The starting design is a 69-residue, three-helix minibinder directed at an RNA polymerase sigma factor 70 region 4 type 2 domain-containing protein from Ignavibacteriota. All structures and binding effects described here are computed, and none is measured.

Target sequence: MDIKNITYHNFSGDELEKLLRLSISGNSDSFTKLSESIQTIAFSYFRIKYRLGKLQNIEDAEDLANNVYLSFTEQYAKIQNIEHWLRRVLFLAFVNWYKKQKKYPHFELDEAYGQTAENPDPDISLDSEKAVLILNNLTENKRNIIEMRFWKGLKFGEIAEILNKSEDSVKKMLYRTIQEIKEKLE

Starting design: DEEEDEEEIEELIDKLLDIADKADPELASKIYNFIEAAQEMLEDGDLSAEEVKILLKLLYKTVIKIMKK

Computed backbone of the complex, before any changes:
């Protein structure tokens, strides 16, 4: 796959990782190639958002791609898995942009209906009895950990502080919860 | 086997992002938070690719039913 056709959906993580390792060791040609690849992939990601009407104009896609490029130049020596880093940074850049553009609708949901109004288990009671039964059969503590980590996006350290537990305890509790879900789905 | 799971993960993420593009902002934010948490845990080694796939399938089934309303 050549660089001119590289996109968010077709890039090779292994190829980027090789370029990253060479870049960290001081190879300037590899750094240039990697940097251009990051920018091209990022632009393709945001251009899709533009085509879908999620970005108002193509300049926003260019600006977001440039921000991802800048993040890469600041962080690359510490990146341990460049594919995961890239997918995460693209996602976060879009979400942060989205929140800024939709801030008032987001604030209206929080302001109008308050702090705890949108936590009740009955609100997820669509036709999917199996998914609801699995979640309802979890203990309250196990459901709460799933909600905090995945729905609210809290990090393990933040959850540990809230629950007054160690990070290891929270991780083990979450792992046991995921194994319970896995058994019930299979 | 792990390569197959990672490929399925990417397909599920793409489908979830398509749903998020059509969802209201609060549901979209929750979908993004879920994906981010799952990817971070895969990267940190907290979950295997199989476990991340299972979680994303559960999310996908849930949001599909929410959106059909």
């Amino acid at each position: 796959m050549d660089i001119k056709n590289i996109t968010y959906h077709n890039f090779s993580g292994d190829e980027l990782e090789k370029l990253l390792r060479l870049s960290i060791s001081g190879n300037s040609d590899s750094f240039t190639k990697l940097s251009e690849s990051i920018q091209t992939i990022a632009f393709s990601y945001f251009r899709i958002k533009y085509r879908l009407g999620k970005l108002q104009n193509i300049e926003d896609a260019e600006d977001l791609a440039n921000n991802v490029y800048l993040s890469f130049t600041e962080q690359y020596a510490k990146i341990q898995n460049i594919e995961h880093w890239l997918r995460r940074v693209l996602f976060l850049a879009f979400v942060n942009w989205y929140k800024k553009q939709k801030k008032y609708p987001h604030f209206e949901l929080d302001e109008a209906y308050g702090q705890t109004a949108e936590n009740p288990d009955p609100d997820i009671s669509l036709d999917s009895e199996k998914a609801v039964l699995i979640l309802n059969n979890l203990t309250e503590n196990k459901r709460n950990i799933i909600e905090m980590r995945f729905w609210k996006g809290l990090k393990f350290g933040e959850i540990a502080e809230i629950l007054n537990k160690s990070e290891d305890s929270v991780k083990k509790m979450l792992y046991r919860t995921i194994q319970e879900i896995k058994e019930k789905l299979e | 086997d792990e390569e197959e799971d990672e490929e399925e993960i990417e397909e599920l993420i793409d489908k979830l992002l398509d749903i998020a593009d059509k969802a209201d902002p609060e549901l979209a934010s929750k979908i993004y938070n879920f994906i981010e948490a799952a990817q971070e845990m895969l990267e940190d080694g907290d979950l295997s690719a199989e476990e991340v796939k299972i979680l994303l399938k559960l999310l996908y089934k849930t949001v599909i039913k929410i959106m059909k309303k």

The binder sits mainly on its second and third helices. Its Phe34, Ala37, Met41 and Leu55 gather around target Phe150, while Lys30 and Leu59 lie against target Trp151. Binder Glu40, Asp46 and Glu50 form salt bridges with basic target residues, and the first helix reaches target Phe91 through Leu17. Each step alters the best design so far, called the parent, and is compared with it.

The first step puts aspartate in place of binder Tyr32, leucine in place of Glu51 and methionine in place of Leu59, and the rank is essentially unchanged. Leu51 gives up hydrogen bonds to target Tyr175 and Gln179 but still rests against both. Asp32 and Met59 keep their respective target neighbours, Phe91 and Trp151, in a shifted pose. The parent stays.

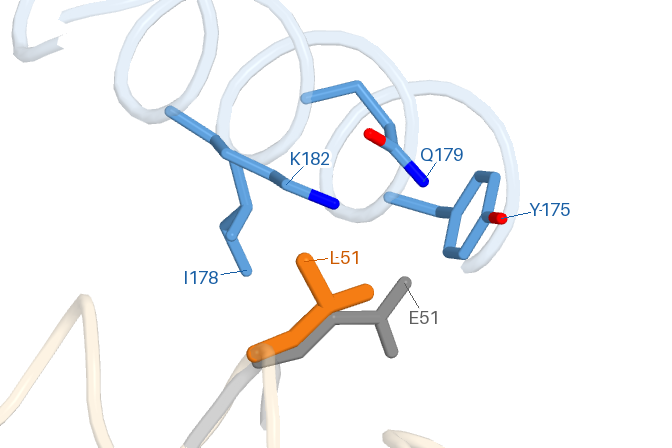
Leucine in place of binder Glu51 near target Tyr175, Ile178 and Gln179, with the old side chain gray, the new one orange and target residues blue. Each close-up shows one of several predicted models, with close polar atoms joined by dashes; the discussion ignores those that don't recur across predictions.

Glutamate in place of binder Asp46, with methionine in place of Lys61, ranks level with the parent and is not kept. Glu46 retains the salt bridge to target Lys171 and adds a hydrogen bond to Tyr175. Met61 meets target Asp127, Ser128 and Ala131, where lysine had no stable partner. The pose moves and binder Glu51 loses its hydrogen bonds, which may offset these gains.

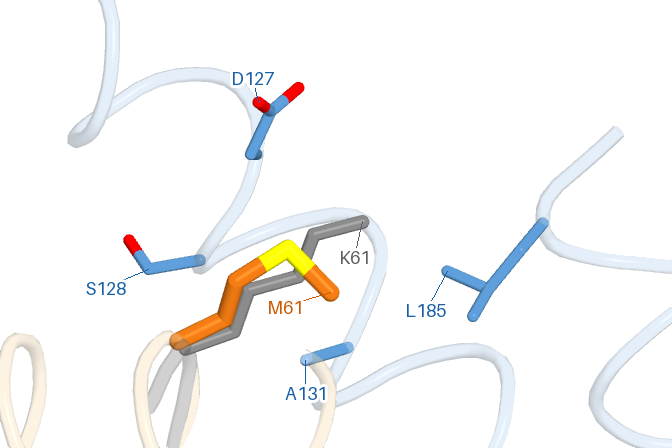
Methionine in place of binder Lys61, with target Asp127, Ser128, Ala131 and Leu185.

Next come methionine in place of binder Leu17, lysine in place of Asp18 and serine in place of Ala37, which leave predicted binding about the same. The serine hydroxyl adds hydrogen bonds to target Arg149. Met17, however, leaves target Phe91 and only grazes Arg88, and position 18 remains without a lasting contact. The parent is retained.

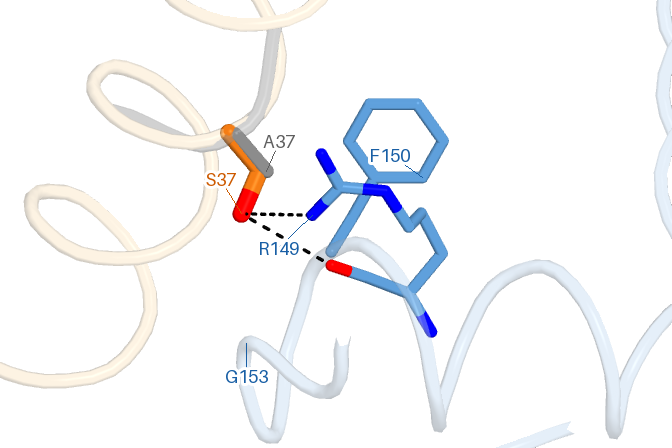
Serine in place of binder Ala37, beside target Arg149, Phe150 and Gly153.

Methionine in place of binder Asp21, threonine in place of Ile54 and glutamate in place of Lys69 also make little difference to the rank, and are set aside. Met21 finds target His84, Thr54 lies against target Lys182 as isoleucine did, and residue 69 stays clear of the interface.

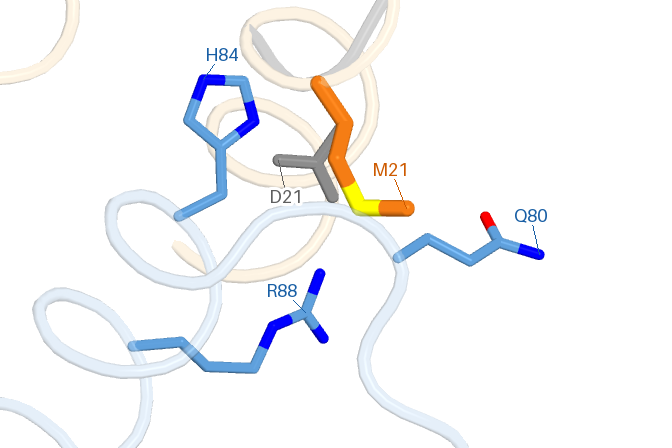
Methionine in place of binder Asp21, with target Gln80, His84 and Arg88.

With arginine in place of binder Asn33 and phenylalanine in place of Ala38, the design ranks lower and is dropped. In the parent, Asn33 hydrogen-bonds to the backbone of target Trp151 and sits against Gly153, while Ala38 just reaches target Phe150. The variant cannot be placed reliably, so its contacts are unknown. Larger side chains may crowd this close approach, but either substitution could be responsible.

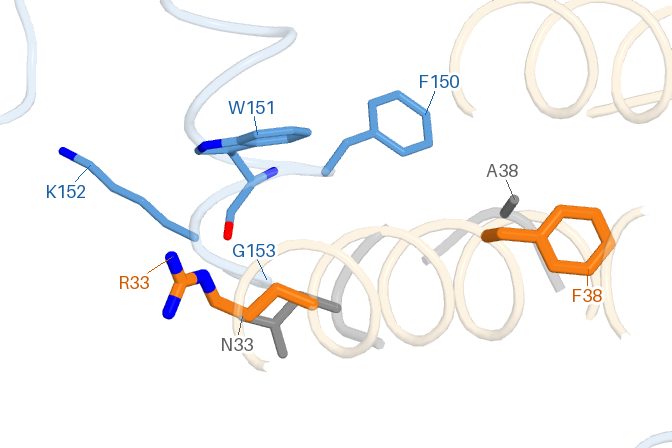
Arginine in place of binder Asn33 and phenylalanine in place of Ala38, overlaid on the parent's pose near target Phe150, Trp151, Lys152 and Gly153.

Alanine in place of binder Glu6, aspartate in place of Glu10 and threonine in place of Ile13 are together predicted to strengthen binding. None of the old residues holds a steady contact. In the new pose, Ala6 touches target Arg87, Thr13 meets Phe91, and Asp10 forms a hydrogen bond with Tyr45 and a salt bridge with Lys49. Binder Asp14 also pairs with that lysine, and Leu17 reaches target Phe94 and Tyr98. Closer engagement of the first helix is a plausible cause, and this design becomes the parent.

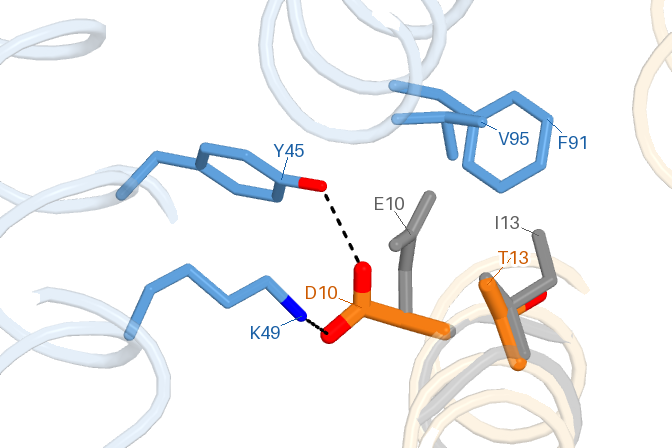
Aspartate in place of binder Glu10 and threonine in place of Ile13, with target Tyr45, Lys49, Phe91 and Val95.

The following step combines arginine in place of binder Lys22, threonine in place of Ala23, lysine in place of Glu51 and isoleucine in place of Leu59, and it ranks lower. Arg22 merely brushes the target from Thr116 to Asn119, Thr23 has no regular partner, and Ile59 stays on target Trp151. Lys51 loses the hydrogen bonds to target Tyr175 and Gln179, but leucine lost them too without a net penalty. Positive charge near the target's lysines, or the loss of binder Asp10's salt bridge as the pose moves, may matter more. The parent stands.

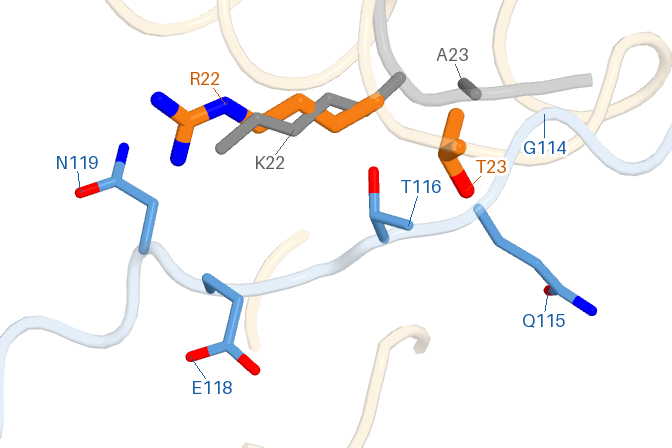
Arginine in place of binder Lys22 and threonine in place of Ala23, near target Gln115, Thr116, Glu118 and Asn119.

Glutamate in place of binder Asp14 and methionine in place of Lys61 are predicted to strengthen binding greatly, and both are carried forward. Glu14 gives up the salt bridge to target Lys49. Met61 loses the bridge that lysine makes to target Asp127 in this parent, but extends to Ala131 and Leu185, a nonpolar patch suited to its flexible, uncharged chain. The first helix also resettles, bringing Asp10 to target Lys99 and Leu17 to Arg88. Since Met61 brought no net gain alongside Glu46, the benefit seems to depend on the surrounding sequence and pose.

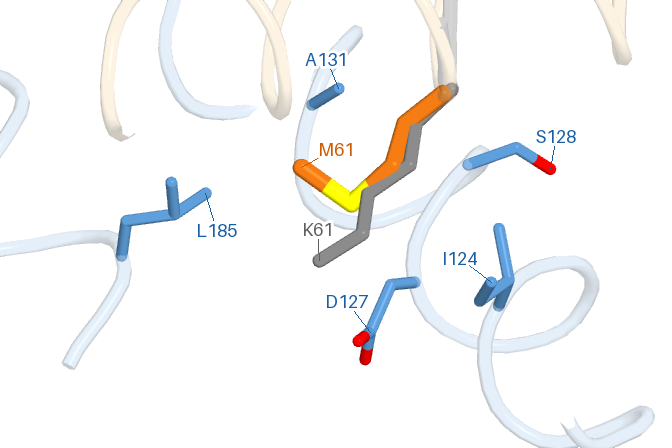
Methionine in place of binder Lys61, among target Ile124, Asp127, Ser128, Ala131 and Leu185.

Leucine in place of binder Ile35, phenylalanine in place of Glu43 and glutamate in place of Asp46 leave the rank roughly where it is. Leu35 keeps target Phe91, and Glu46 keeps target Lys171. Phe43 trades a salt bridge with target Lys54 for nonpolar contact across Phe94, Val95 and Tyr98, perhaps an even exchange. None of the substitutions is adopted.

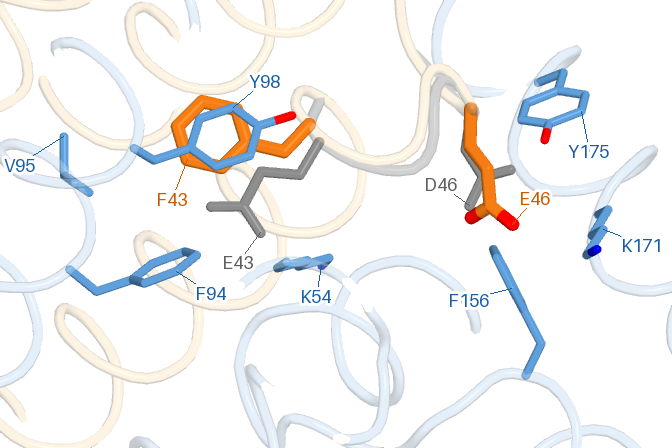
Phenylalanine in place of binder Glu43 and glutamate in place of Asp46, with target Lys54, Phe94, Val95, Tyr98 and Lys171.

A variant with valine in place of binder Ile54 and tyrosine in place of Lys65 ranks lower and is discarded. Val54 adds target Ile178 and Ile181 to its contact with Lys182, and Tyr65 adds target Glu129 to Ser128 and Val132. Binder Asn33 slips away from target Lys152 and Gly153, but the contacts offer no clear explanation for the decline.

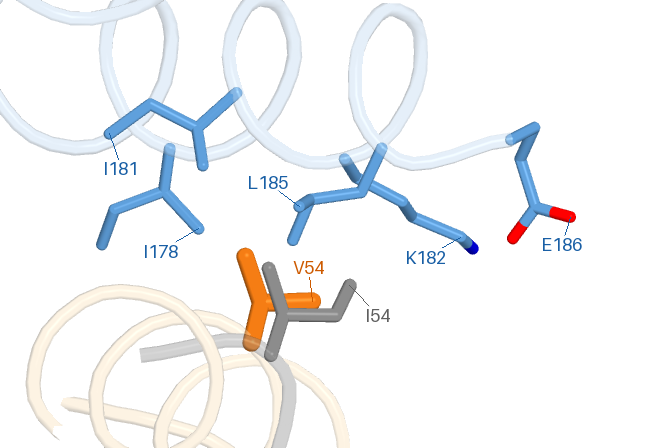
Valine in place of binder Ile54, with target Ile178, Ile181, Lys182 and Leu185.

Glutamate in place of binder Asp10, with lysine back in place of Met61, is predicted to weaken binding. Glu10 preserves the salt bridge to target Lys99 and also touches Val95. Lys61 stays by target Asp127 and Ser128 but no longer reaches Ala131 or Leu185, and the shifted binder loses contacts with target His84. This is consistent with methionine being useful in this parent, although the paired substitution prevents a clean test. The parent is unchanged.

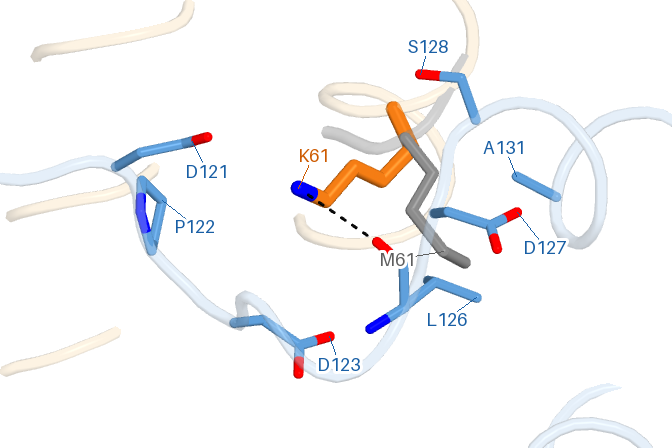
Lysine in place of binder Met61, near target Asp123, Asp127, Ser128 and Ala131.

Serine in place of binder Ala28, leucine in place of Ile35, valine in place of Ile54 and phenylalanine in place of Leu58 together rank higher, giving a new parent. Ser28 adds a hydrogen bond to target His84, which alanine could only touch. The larger ring of Phe58 keeps target Ala131, Leu135 and Ile181 and also reaches Ile134, probably filling this hydrophobic surface more fully. Leu35 and Val54 keep their predecessors' partners and have each appeared without a net gain, so Ser28 and Phe58 are the likelier contributors, though neither is isolated.

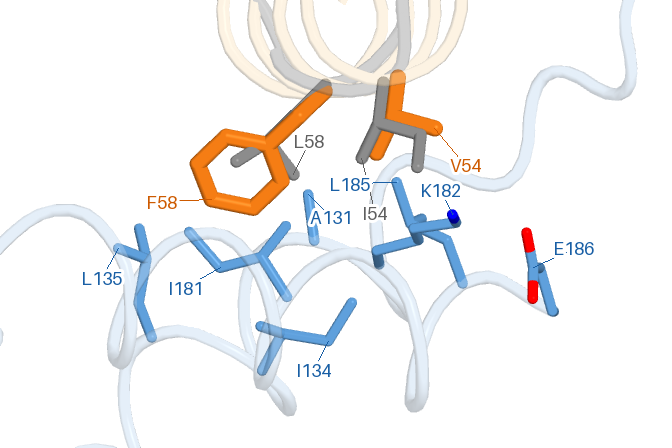
Phenylalanine in place of binder Leu58 and valine in place of Ile54, with target Ala131, Ile134, Leu135, Ile181 and Lys182.

Methionine in place of binder Leu16 and phenylalanine in place of Glu43 lower the rank, and the parent is kept. Position 16 has no stable target contact either way. Glu43 now bridges both target Lys49 and Lys54 while lying against Phe94 and Tyr98, and phenylalanine preserves only the aromatic neighbours. Compared with its earlier neutral appearance, it removes an additional salt bridge and does not reach target Val95, which may explain the difference.

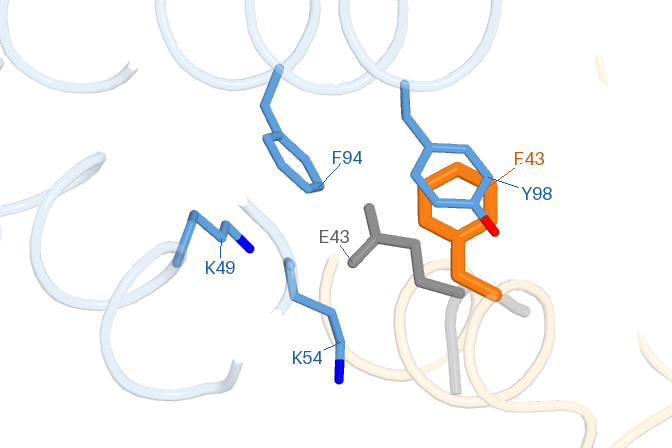
Phenylalanine in place of binder Glu43, with target Lys49, Lys54, Phe94 and Tyr98.

Lysine in place of binder Asp10, again with phenylalanine in place of Glu43, is predicted to weaken binding sharply. Lys10 gains a hydrogen bond to target Asn96 and a salt bridge to Glu111, but puts positive charge beside target Lys99, formerly its position's salt-bridge partner. Phe43 retains only target Phe94. Removing acidic partners from both lysine sites probably accounts for the size of the drop, and the variant is rejected.

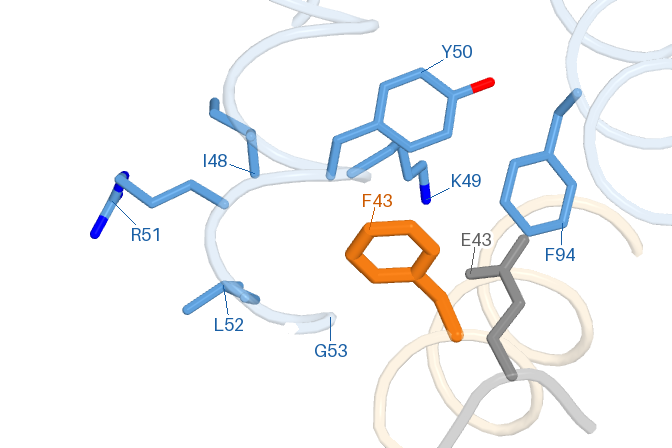
Phenylalanine in place of binder Glu43, near target Lys49, Tyr50, Arg51 and Phe94.

Arginine in place of binder Glu3, valine in place of Leu12, isoleucine in place of Lys15 and glutamate in place of Leu47 yield a design that ranks far lower and is not taken forward. Positions 3, 12 and 15 have at most glancing target contacts before and after. Glu47 loses leucine's contact with target Tyr175 and sets a charge against the nonpolar Ile178, while binder Glu51 loses its hydrogen bond to that tyrosine. This is the most visible cost, although effects of the other substitutions on the binder's fold cannot be excluded.

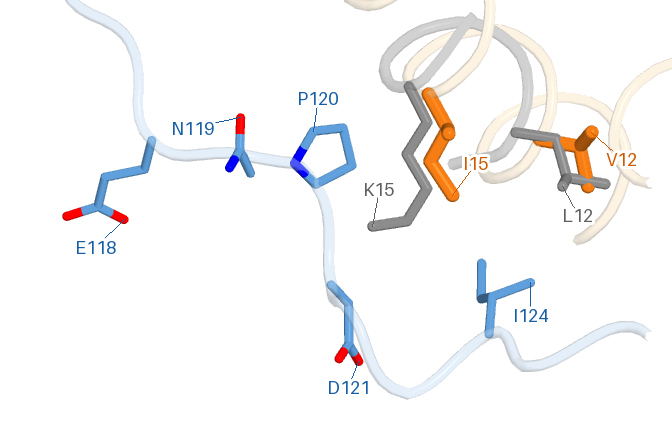
Isoleucine in place of binder Lys15 and valine in place of Leu12, near target Pro120, Asp121 and Ile124.

The best design overall is the parent established at the twelfth step. It carries Ala6, Asp10, Thr13, Glu14, Ser28, Leu35, Val54, Phe58 and Met61, ranks far above the starting design, and has a confidently predicted interface.

Final design: DEEEDAEEIDELTEKLLDIADKADPELSSKIYNFLEAAQEMLEDGDLSAEEVKVLLKFLYMTVIKIMKK

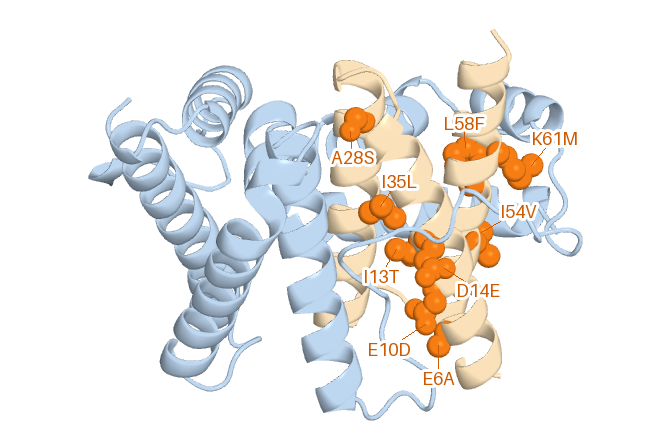
The whole final complex, with the target pale blue, the binder pale orange and side chains that differ from the start as orange spheres.

Against this target, the predictions favor a largely hydrophobic centre. Binder Phe34, Met41, Leu55 and Leu59 cover target Phe150 and Trp151, and Leu47 lies on target Tyr175 and Ile178. The target surface formed by Ala131, Ile134, Leu135, Ile181 and Leu185 appears to suit an aromatic ring at binder position 58 and methionine at 61. Binder Thr13, Leu35 and Gln39 add cover over target Phe91.

Around that centre, the predictions favor acidic binder residues facing the target's basic ones: Asp10 at Lys99, Asp18 and Asp21 at Arg88, Glu40 at Arg149 and Lys155, Glu43 at Lys49 and Lys54, and Asp46 at Lys171. Compact polar side chains at binder positions 28 and 33 supply hydrogen bonds to target His84 and the Trp151 backbone. Because every step combines substitutions, these individual preferences remain inferences. The features to avoid, judging by the lower-ranked designs, are positive charge at binder positions 10 and 51, charge at 47, a return to lysine at 61, added bulk at 33 and 38 together, and loss of the acid at 43 once it bridges both target lysines.